Student: The target is a deaminase from Bacillales, possibly just one domain of it.

Target sequence: MDICAKLQVKAVIVKDNQVIAEGTNSPIDPCDGNCEVNKACIKTIHAENQALMLCARKGVSTDGAECWVTHLPCPDCTKNLNQAGIKRIYYMNEYPHRYENNFSDGMELMKI

Starting minibinder: GELSEEEEEELEEEEFETPEANRLMVLIKFMIAVMENPPKDKKERKEYARTAARIIKENRDKLTPKMLDRLIKLMRKKNPEMAELVLKELNQ

This is the structural model for those sequences.
């Protein structure tokens, strides 16, 4: 039973109209229930970051790419996307309590 | 005349090669990626289906009947339960 599961988030990185990576918010290892530090699960990678890390592992540049994601990214994911050279984020839904995102300067946020 | 299923699929692929079709194909690929590993919670699956139906409706003018039929077939192939939820929302 996966107690680290939260809101399901799916992200894809798109470049030249091609999906070059996919990510899902998921544990990086099987969770035994002892994964919380400061009220957060430390064993779960966010969908956006999983997709970025897959690009890194494949040696594929994300500069100038887009991120399509089910929910508006959190601040940490937003700054990672910014630093990876993502120019546009497409999202389907608002993420609860995530309306203040100062790290999106330089990236366009587009609601689907 | 009658067209073979292969000829109909070839016509749909040709229609997908315009710039507008390429943008819509990215959206479709994203929607399919979500459906392959949908939310485990039933309320969240229903909310996704509502959102997916809205997206299809908002892009309806860019979808030929053949493109829509292909989208429905692909959704059913990837996840029959989610496809039926989306189709129910499209009819509302």

Tutor: All the structures and effects we discuss are predicted by models, and none has been checked by experiment.

Student: The first candidate changes the binder's Glu2 to Ser. What happens?

Tutor: Glu2 lies in a loop and has no lasting contact with the target. Predicted affinity is essentially unchanged. Ser2 finds no partner either, and the binder's Pro39 leaves the target's Gln8. The starting design remains the reference, which each candidate is built from and compared with.

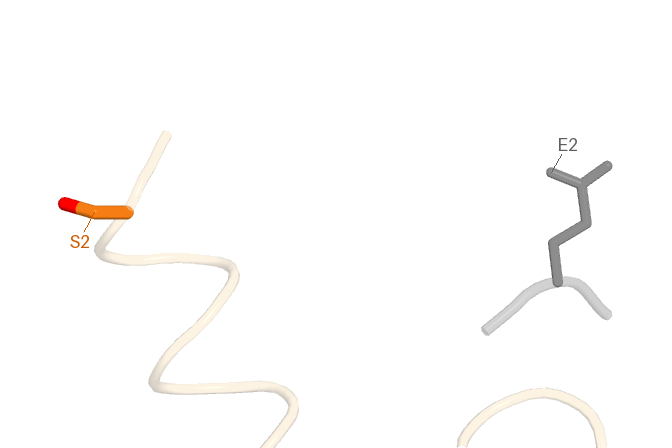
Glu2 to Ser, with no target residue near enough to draw; close-ups show old side chains in gray, new ones in orange and target residues in blue. Dashes in these pictures mark polar contacts in a single prediction; the discussion ignores those that don't recur across predictions.

Student: What about Phe30 to Ala with Arg54 to Leu?

Tutor: Phe30, on binder helix 2, nestles among the target's Val12, Trp68, Val69, Thr70, Met92 and Ile112. Arg54, on helix 3, hydrogen-bonds to Ile112's backbone. This candidate is predicted to bind far worse, with no reliable placement on the target. Losing either the ring or the hydrogen bond could be responsible.

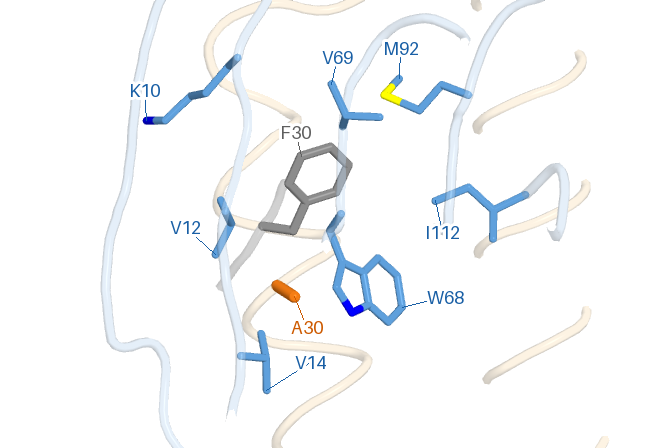
Phe30 to Ala, with target residues including Val12, Trp68, Met92 and Ile112.

Student: And Asn22 to Gln with Val34 to Gln?

Tutor: On helix 2, Asn22 grazes the target's Asn17, while Val34 rests against its Lys10 and Thr70. Predicted affinity falls sharply. Gln22 still only grazes Asn17, and Gln34 keeps just Thr70. The binder's Glu36 gains a salt bridge to Lys10, but Phe30 loses Ile112. A longer, polar residue at 34 may disturb the packing, though neither swap is isolated.

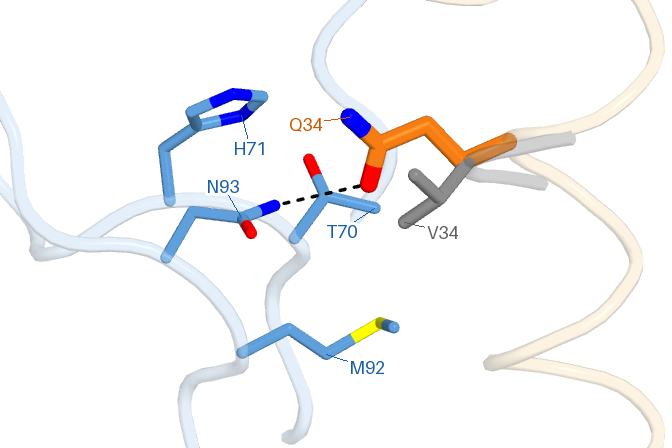
Val34 to Gln, with the target's Thr70, His71, Met92 and Asn93.

Student: Suppose we change Phe30 to Tyr and Val34 to Ala.

Tutor: Phe30 occupies the largely hydrophobic patch around the target's Trp68, with Val34 a helical turn away against Lys10 and Thr70. The modelled interface deteriorates severely, leaving no trustworthy pose. The added hydroxyl may fit badly, or alanine may be too small to replace valine.

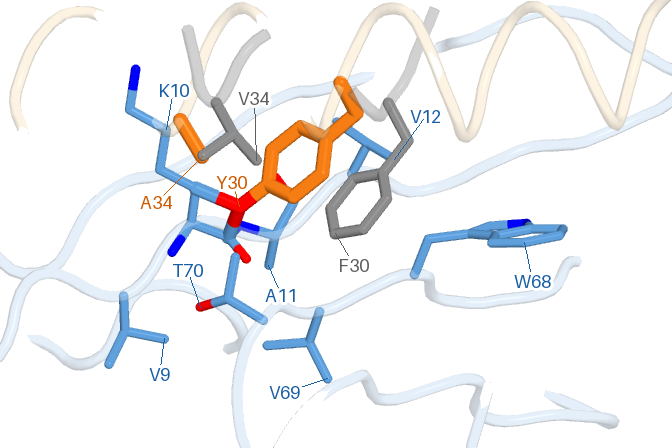
Phe30 to Tyr and Val34 to Ala, with target residues including Lys10, Val12, Trp68 and Thr70.

Student: What does Phe30 to Ala do alone?

Tutor: It removes the ring lying among the target's Val12, Trp68, Met92 and their neighbors. That is expected to reduce affinity greatly, and no convincing complex emerges. A methyl group presumably cannot fill the space. This swap is enough to explain the earlier result with Arg54 to Leu, whose own effect stays unknown.

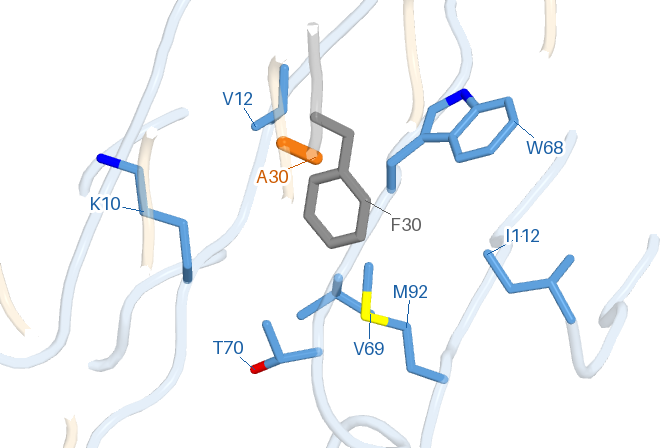
Phe30 to Ala, with target residues including Val12, Trp68, Thr70 and Met92.

Student: How about Lys29 to Leu with Tyr48 to Ala?

Tutor: Lys29, on helix 2, brushes the target's Asn17 and Val19, and Tyr48, on helix 3, leans on its Met92. The pair is predicted to bind much worse. Leu29 does settle against Val19, but Ala48 makes no stable contact, and the binder's Val34 loses Lys10. Uncovering Met92 is a plausible cost, though the blame could be shared.

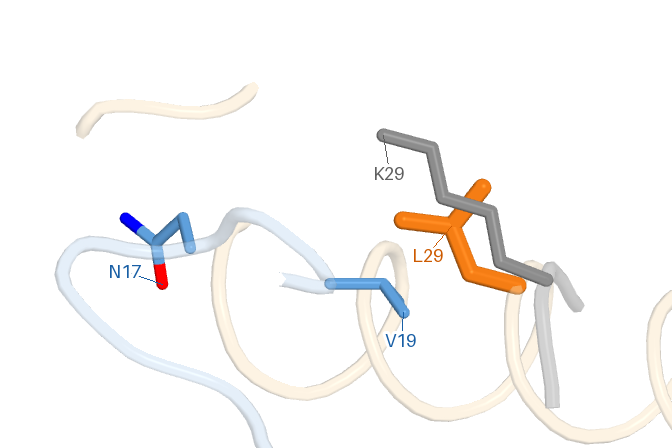
Lys29 to Leu, with the target's Asn17 and Val19.

Student: And Tyr48 to Leu by itself?

Tutor: This replaces the ring against the target's Met92, and predicted affinity holds about level. Leu48 only skims Met92, but the binder's Met31 now packs there, perhaps compensating. An aromatic residue seems dispensable at 48. The reference stays as it is.

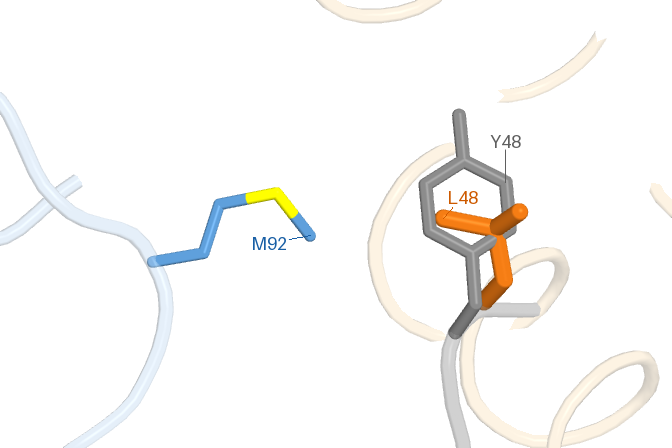
Tyr48 to Leu, with the target's Met92.

Student: What about Phe30 to Tyr alone?

Tutor: It adds just a hydroxyl to the ring in the target's Trp68 patch. Predicted affinity drops steeply, and the binder has no dependable pose. The site probably lacks room or a hydrogen-bond partner for that group. With both alanine and tyrosine disfavored, size and nonpolar character each appear to matter.

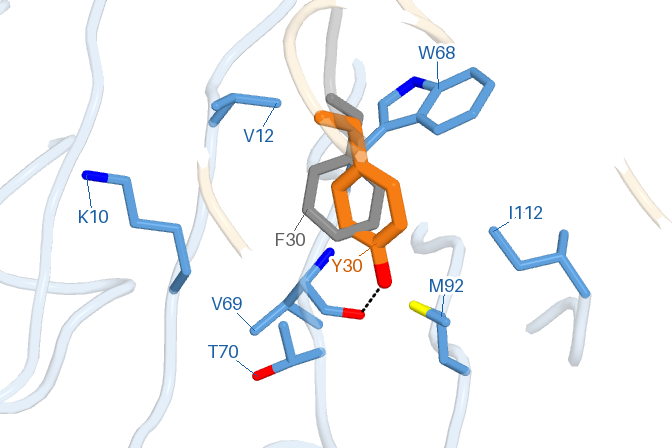
Phe30 to Tyr, with target residues including Val12, Trp68, Met92 and Ile112.

Student: How does Tyr48 to Thr with Arg54 to Phe fare?

Tutor: These helix 3 residues hold the target's Met92 and the backbone of Ile112, respectively. The modelled interface deteriorates badly, with no credible docking. Threonine may be too short for Met92, and phenylalanine cannot donate arginine's hydrogen bond, but their effects can't be separated.

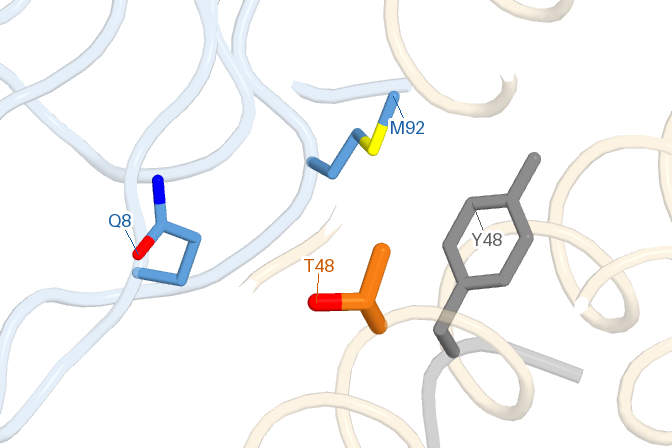
Tyr48 to Thr, with the target's Gln8 and Met92.

Student: What if Glu2 to Ser is paired with Ala21 to Gly?

Tutor: Neither Glu2 in its loop nor Ala21 on helix 2 touches the target consistently. The candidate is predicted to bind better and becomes the reference, carrying both swaps forward. Ser2 now hydrogen-bonds with the target's Glu22, the binder's Arg23 packs against Trp68, and its Asn37 makes a backbone hydrogen bond with Gln8. Gly21 touches nothing. Since Ser2 alone is neutral, glycine may let the binder settle differently, by itself or together with serine.

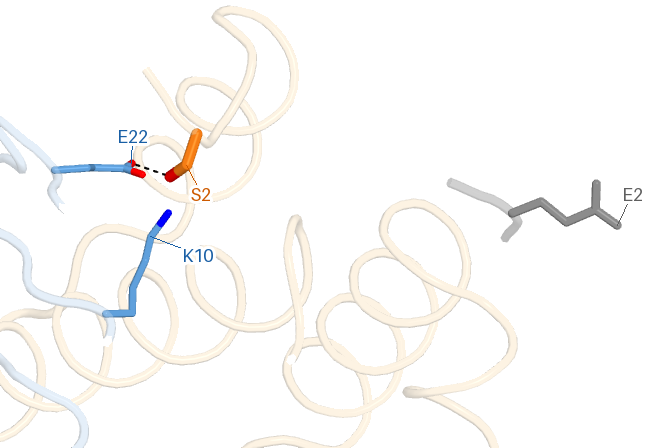
Glu2 to Ser, with the target's Lys10 and Glu22.

Student: From there, what does Leu27 to Tyr do?

Tutor: Leu27, on helix 2, sits against the target's Trp68. The swap is expected to reduce affinity. Tyr27 keeps Trp68 and reaches Ile112 too, but the binder's Arg23 comes off Trp68 and Asn37 loses its bond to Gln8. The bulkier ring may displace its neighbors, so extra contact needn't mean a better fit.

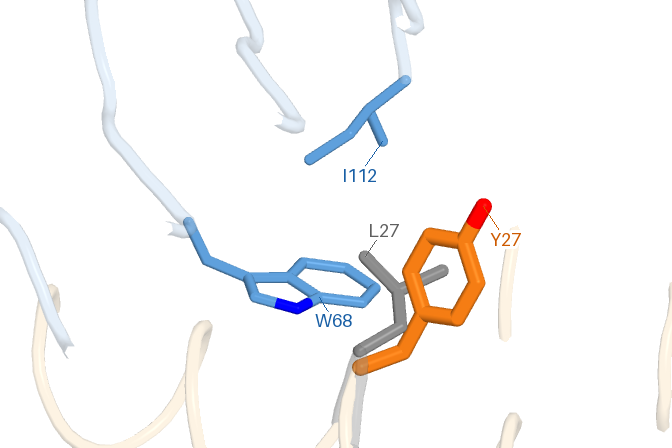
Leu27 to Tyr, with the target's Trp68 and Ile112.

Student: And Arg23 to Glu with Lys40 to Phe?

Tutor: Arg23, on helix 2, forms a salt bridge with the target's Glu66 and lies against Trp68 and Tyr90, near the like-charged Arg88. Lys40, in a loop, just brushes Gln8. Predicted affinity falls a long way. Glu23 has only a hydrogen bond to Tyr90, while Phe40 packs against Gln8. Reversing the charge beside Glu66 is the likelier cause, although it isn't tried alone.

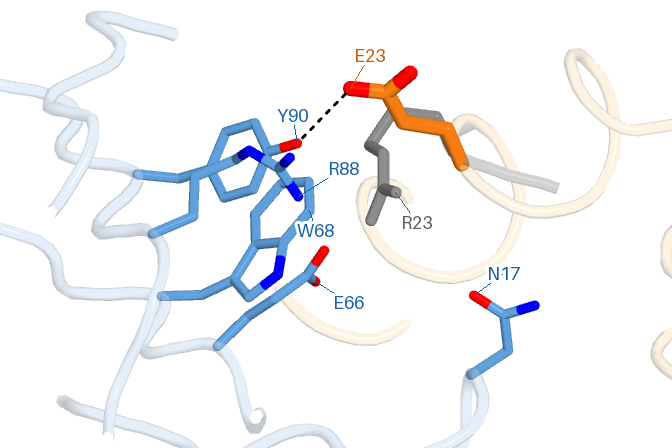
Arg23 to Glu, with the target's Asn17, Glu66, Trp68, Arg88 and Tyr90.

Student: What about Leu27 to Val with Arg54 to Met?

Tutor: Leu27 contacts the target's Trp68, and Arg54 bonds to Ile112's backbone. This candidate is predicted to bind far worse. Val27 still meets Trp68, but Met54 has no lasting partner. The binder's Phe30 also loses Ile112, and Val34 loses Thr70. The shorter side chain, the missing hydrogen bond or both may loosen the central packing.

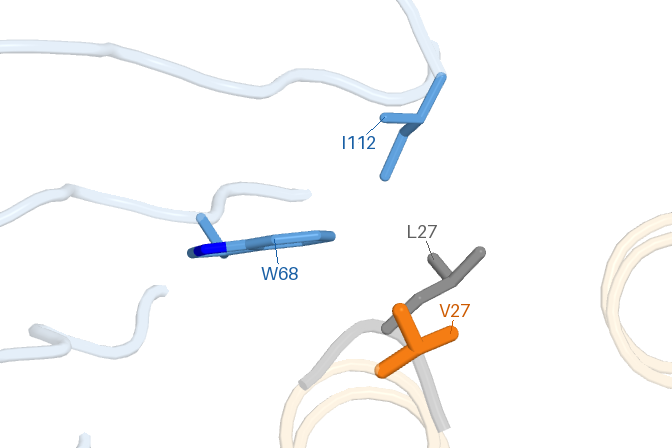
Leu27 to Val, with the target's Trp68 and Ile112.

Student: And Glu58 to Lys?

Tutor: Glu58, on helix 3, has no regular contact with the target. The modelled interface improves, so Lys58 joins the reference. It lightly touches the target's Lys111 and Ile112, while the binder's Arg23 trades its Trp68 packing for a hydrogen bond to Asn17. Ile112 ends the modelled chain, so a positive charge may suit its terminal carboxylate, but such faint contacts don't establish the reason.

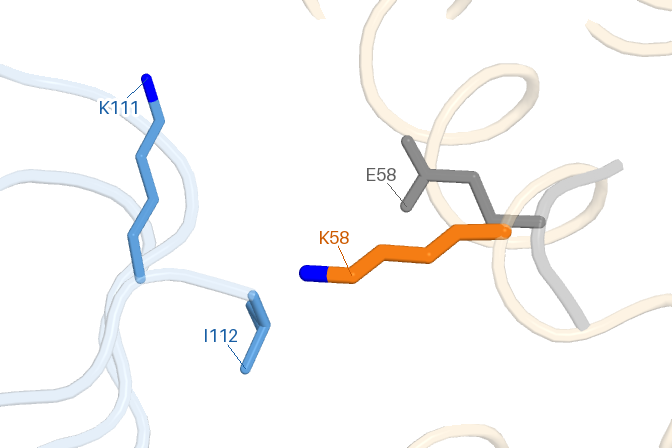
Glu58 to Lys, with the target's Lys111 and Ile112.

Student: Suppose we change Leu27 to Met and Tyr48 to Met.

Tutor: The old residues rest on the target's Trp68 and Met92, respectively. Predicted affinity falls. Met27 stays on Trp68, but Met48 makes no consistent contact. The binder's Arg23 returns to Trp68, giving up its links to Asn17 and Glu66. Flexible methionines may hold the helices in place less well, though either swap could be responsible.

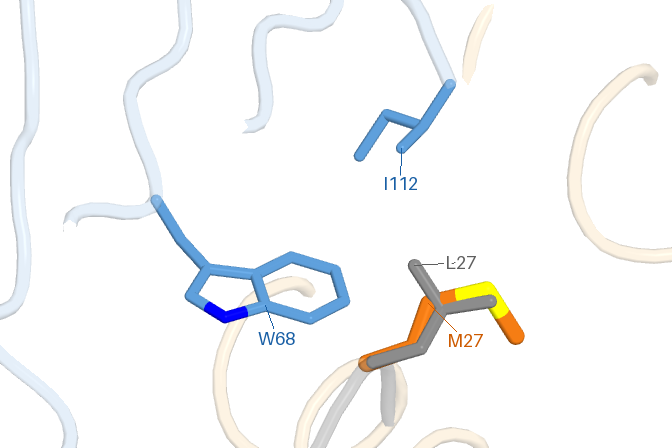
Leu27 to Met, with the target's Trp68 and Ile112.

Student: What happens with Glu81 to Ser?

Tutor: Glu81 is on helix 5 and doesn't engage the target. The swap is expected to reduce affinity. Ser81 makes no contact either, and the binder's Asn37 loses its bond to Gln8. The contacts don't really explain this; serine's weaker preference for helices is one possibility.

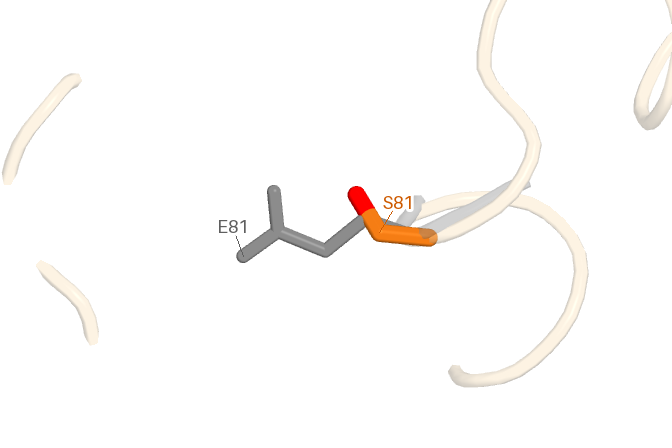
Glu81 to Ser, with no target residue near enough to draw.

Student: And Lys29 to Trp with Glu44 to Val?

Tutor: In the reference, Lys29 lies against the target's Val19, and Glu44, on helix 3, against its Leu7. The modelled interface deteriorates greatly. Trp29 has no stable contact, and Val44 only grazes Lys6. The binder's Tyr48 moves from Met92 to Gln8 and His71, while Arg23 and Asn37 lose their bonds to Asn17 and Gln8. The long, charged side chains may suit these edges better, though neither swap is isolated.

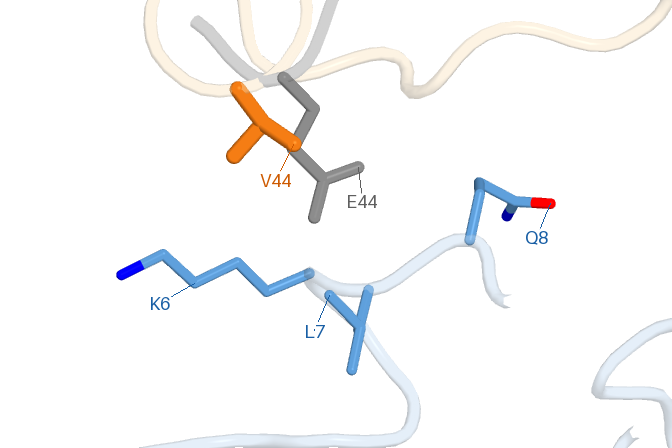
Glu44 to Val, with the target's Lys6, Leu7 and Gln8.

Student: Which design comes out best overall?

Tutor: The one carrying Glu2 to Ser, Ala21 to Gly and Glu58 to Lys. It is predicted to bind far better than the start, with a confidently modelled interface.

Final sequence: GSLSEEEEEELEEEEFETPEGNRLMVLIKFMIAVMENPPKDKKERKEYARTAARIIKKNRDKLTPKMLDRLIKLMRKKNPEMAELVLKELNQ

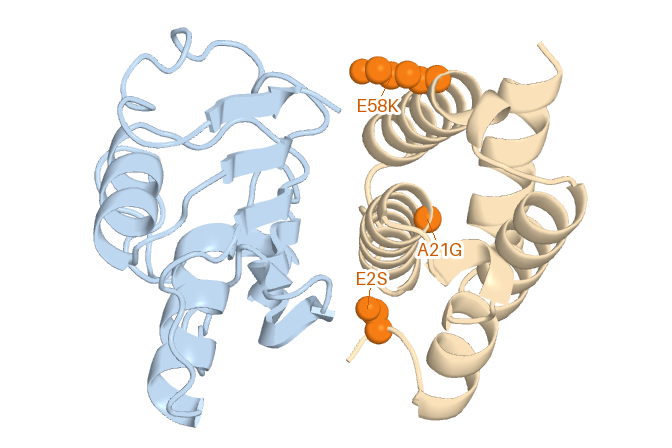
The final complex, with the target in pale blue, the binder in pale orange and side chains that differ from the start as orange spheres.

Student: So what does this target want from a binder?

Tutor: The predictions favor a hydrophobic center on binder helix 2. Phe30 is the clearest requirement, filling the target's patch around Val12, Trp68 and Met92. Val26 and Leu27 join it against Trp68, and compact Val34 meets Lys10 and Thr70. From helix 3, Tyr48, Thr51 and Ile55 cover Met92, with leucine tolerated at 48.

Around that center, they favor Arg23 bonding to the target's Glu66, Asn17 and Tyr90, Asn37 bonding to Gln8, and Lys58 near the chain end. Ser2 with Gly21 helps as a pair. On the evidence of paired swaps only, Arg54, Lys29 and Glu44 also look worth keeping.

The predictions disfavor alanine or tyrosine at 30, tyrosine at 27 and serine at 81, and, less certainly, a negative charge at 23 or a small residue at 48. All the retained swaps lie outside the central packing, so the modelled gains come from preserving that center and adjusting its surroundings.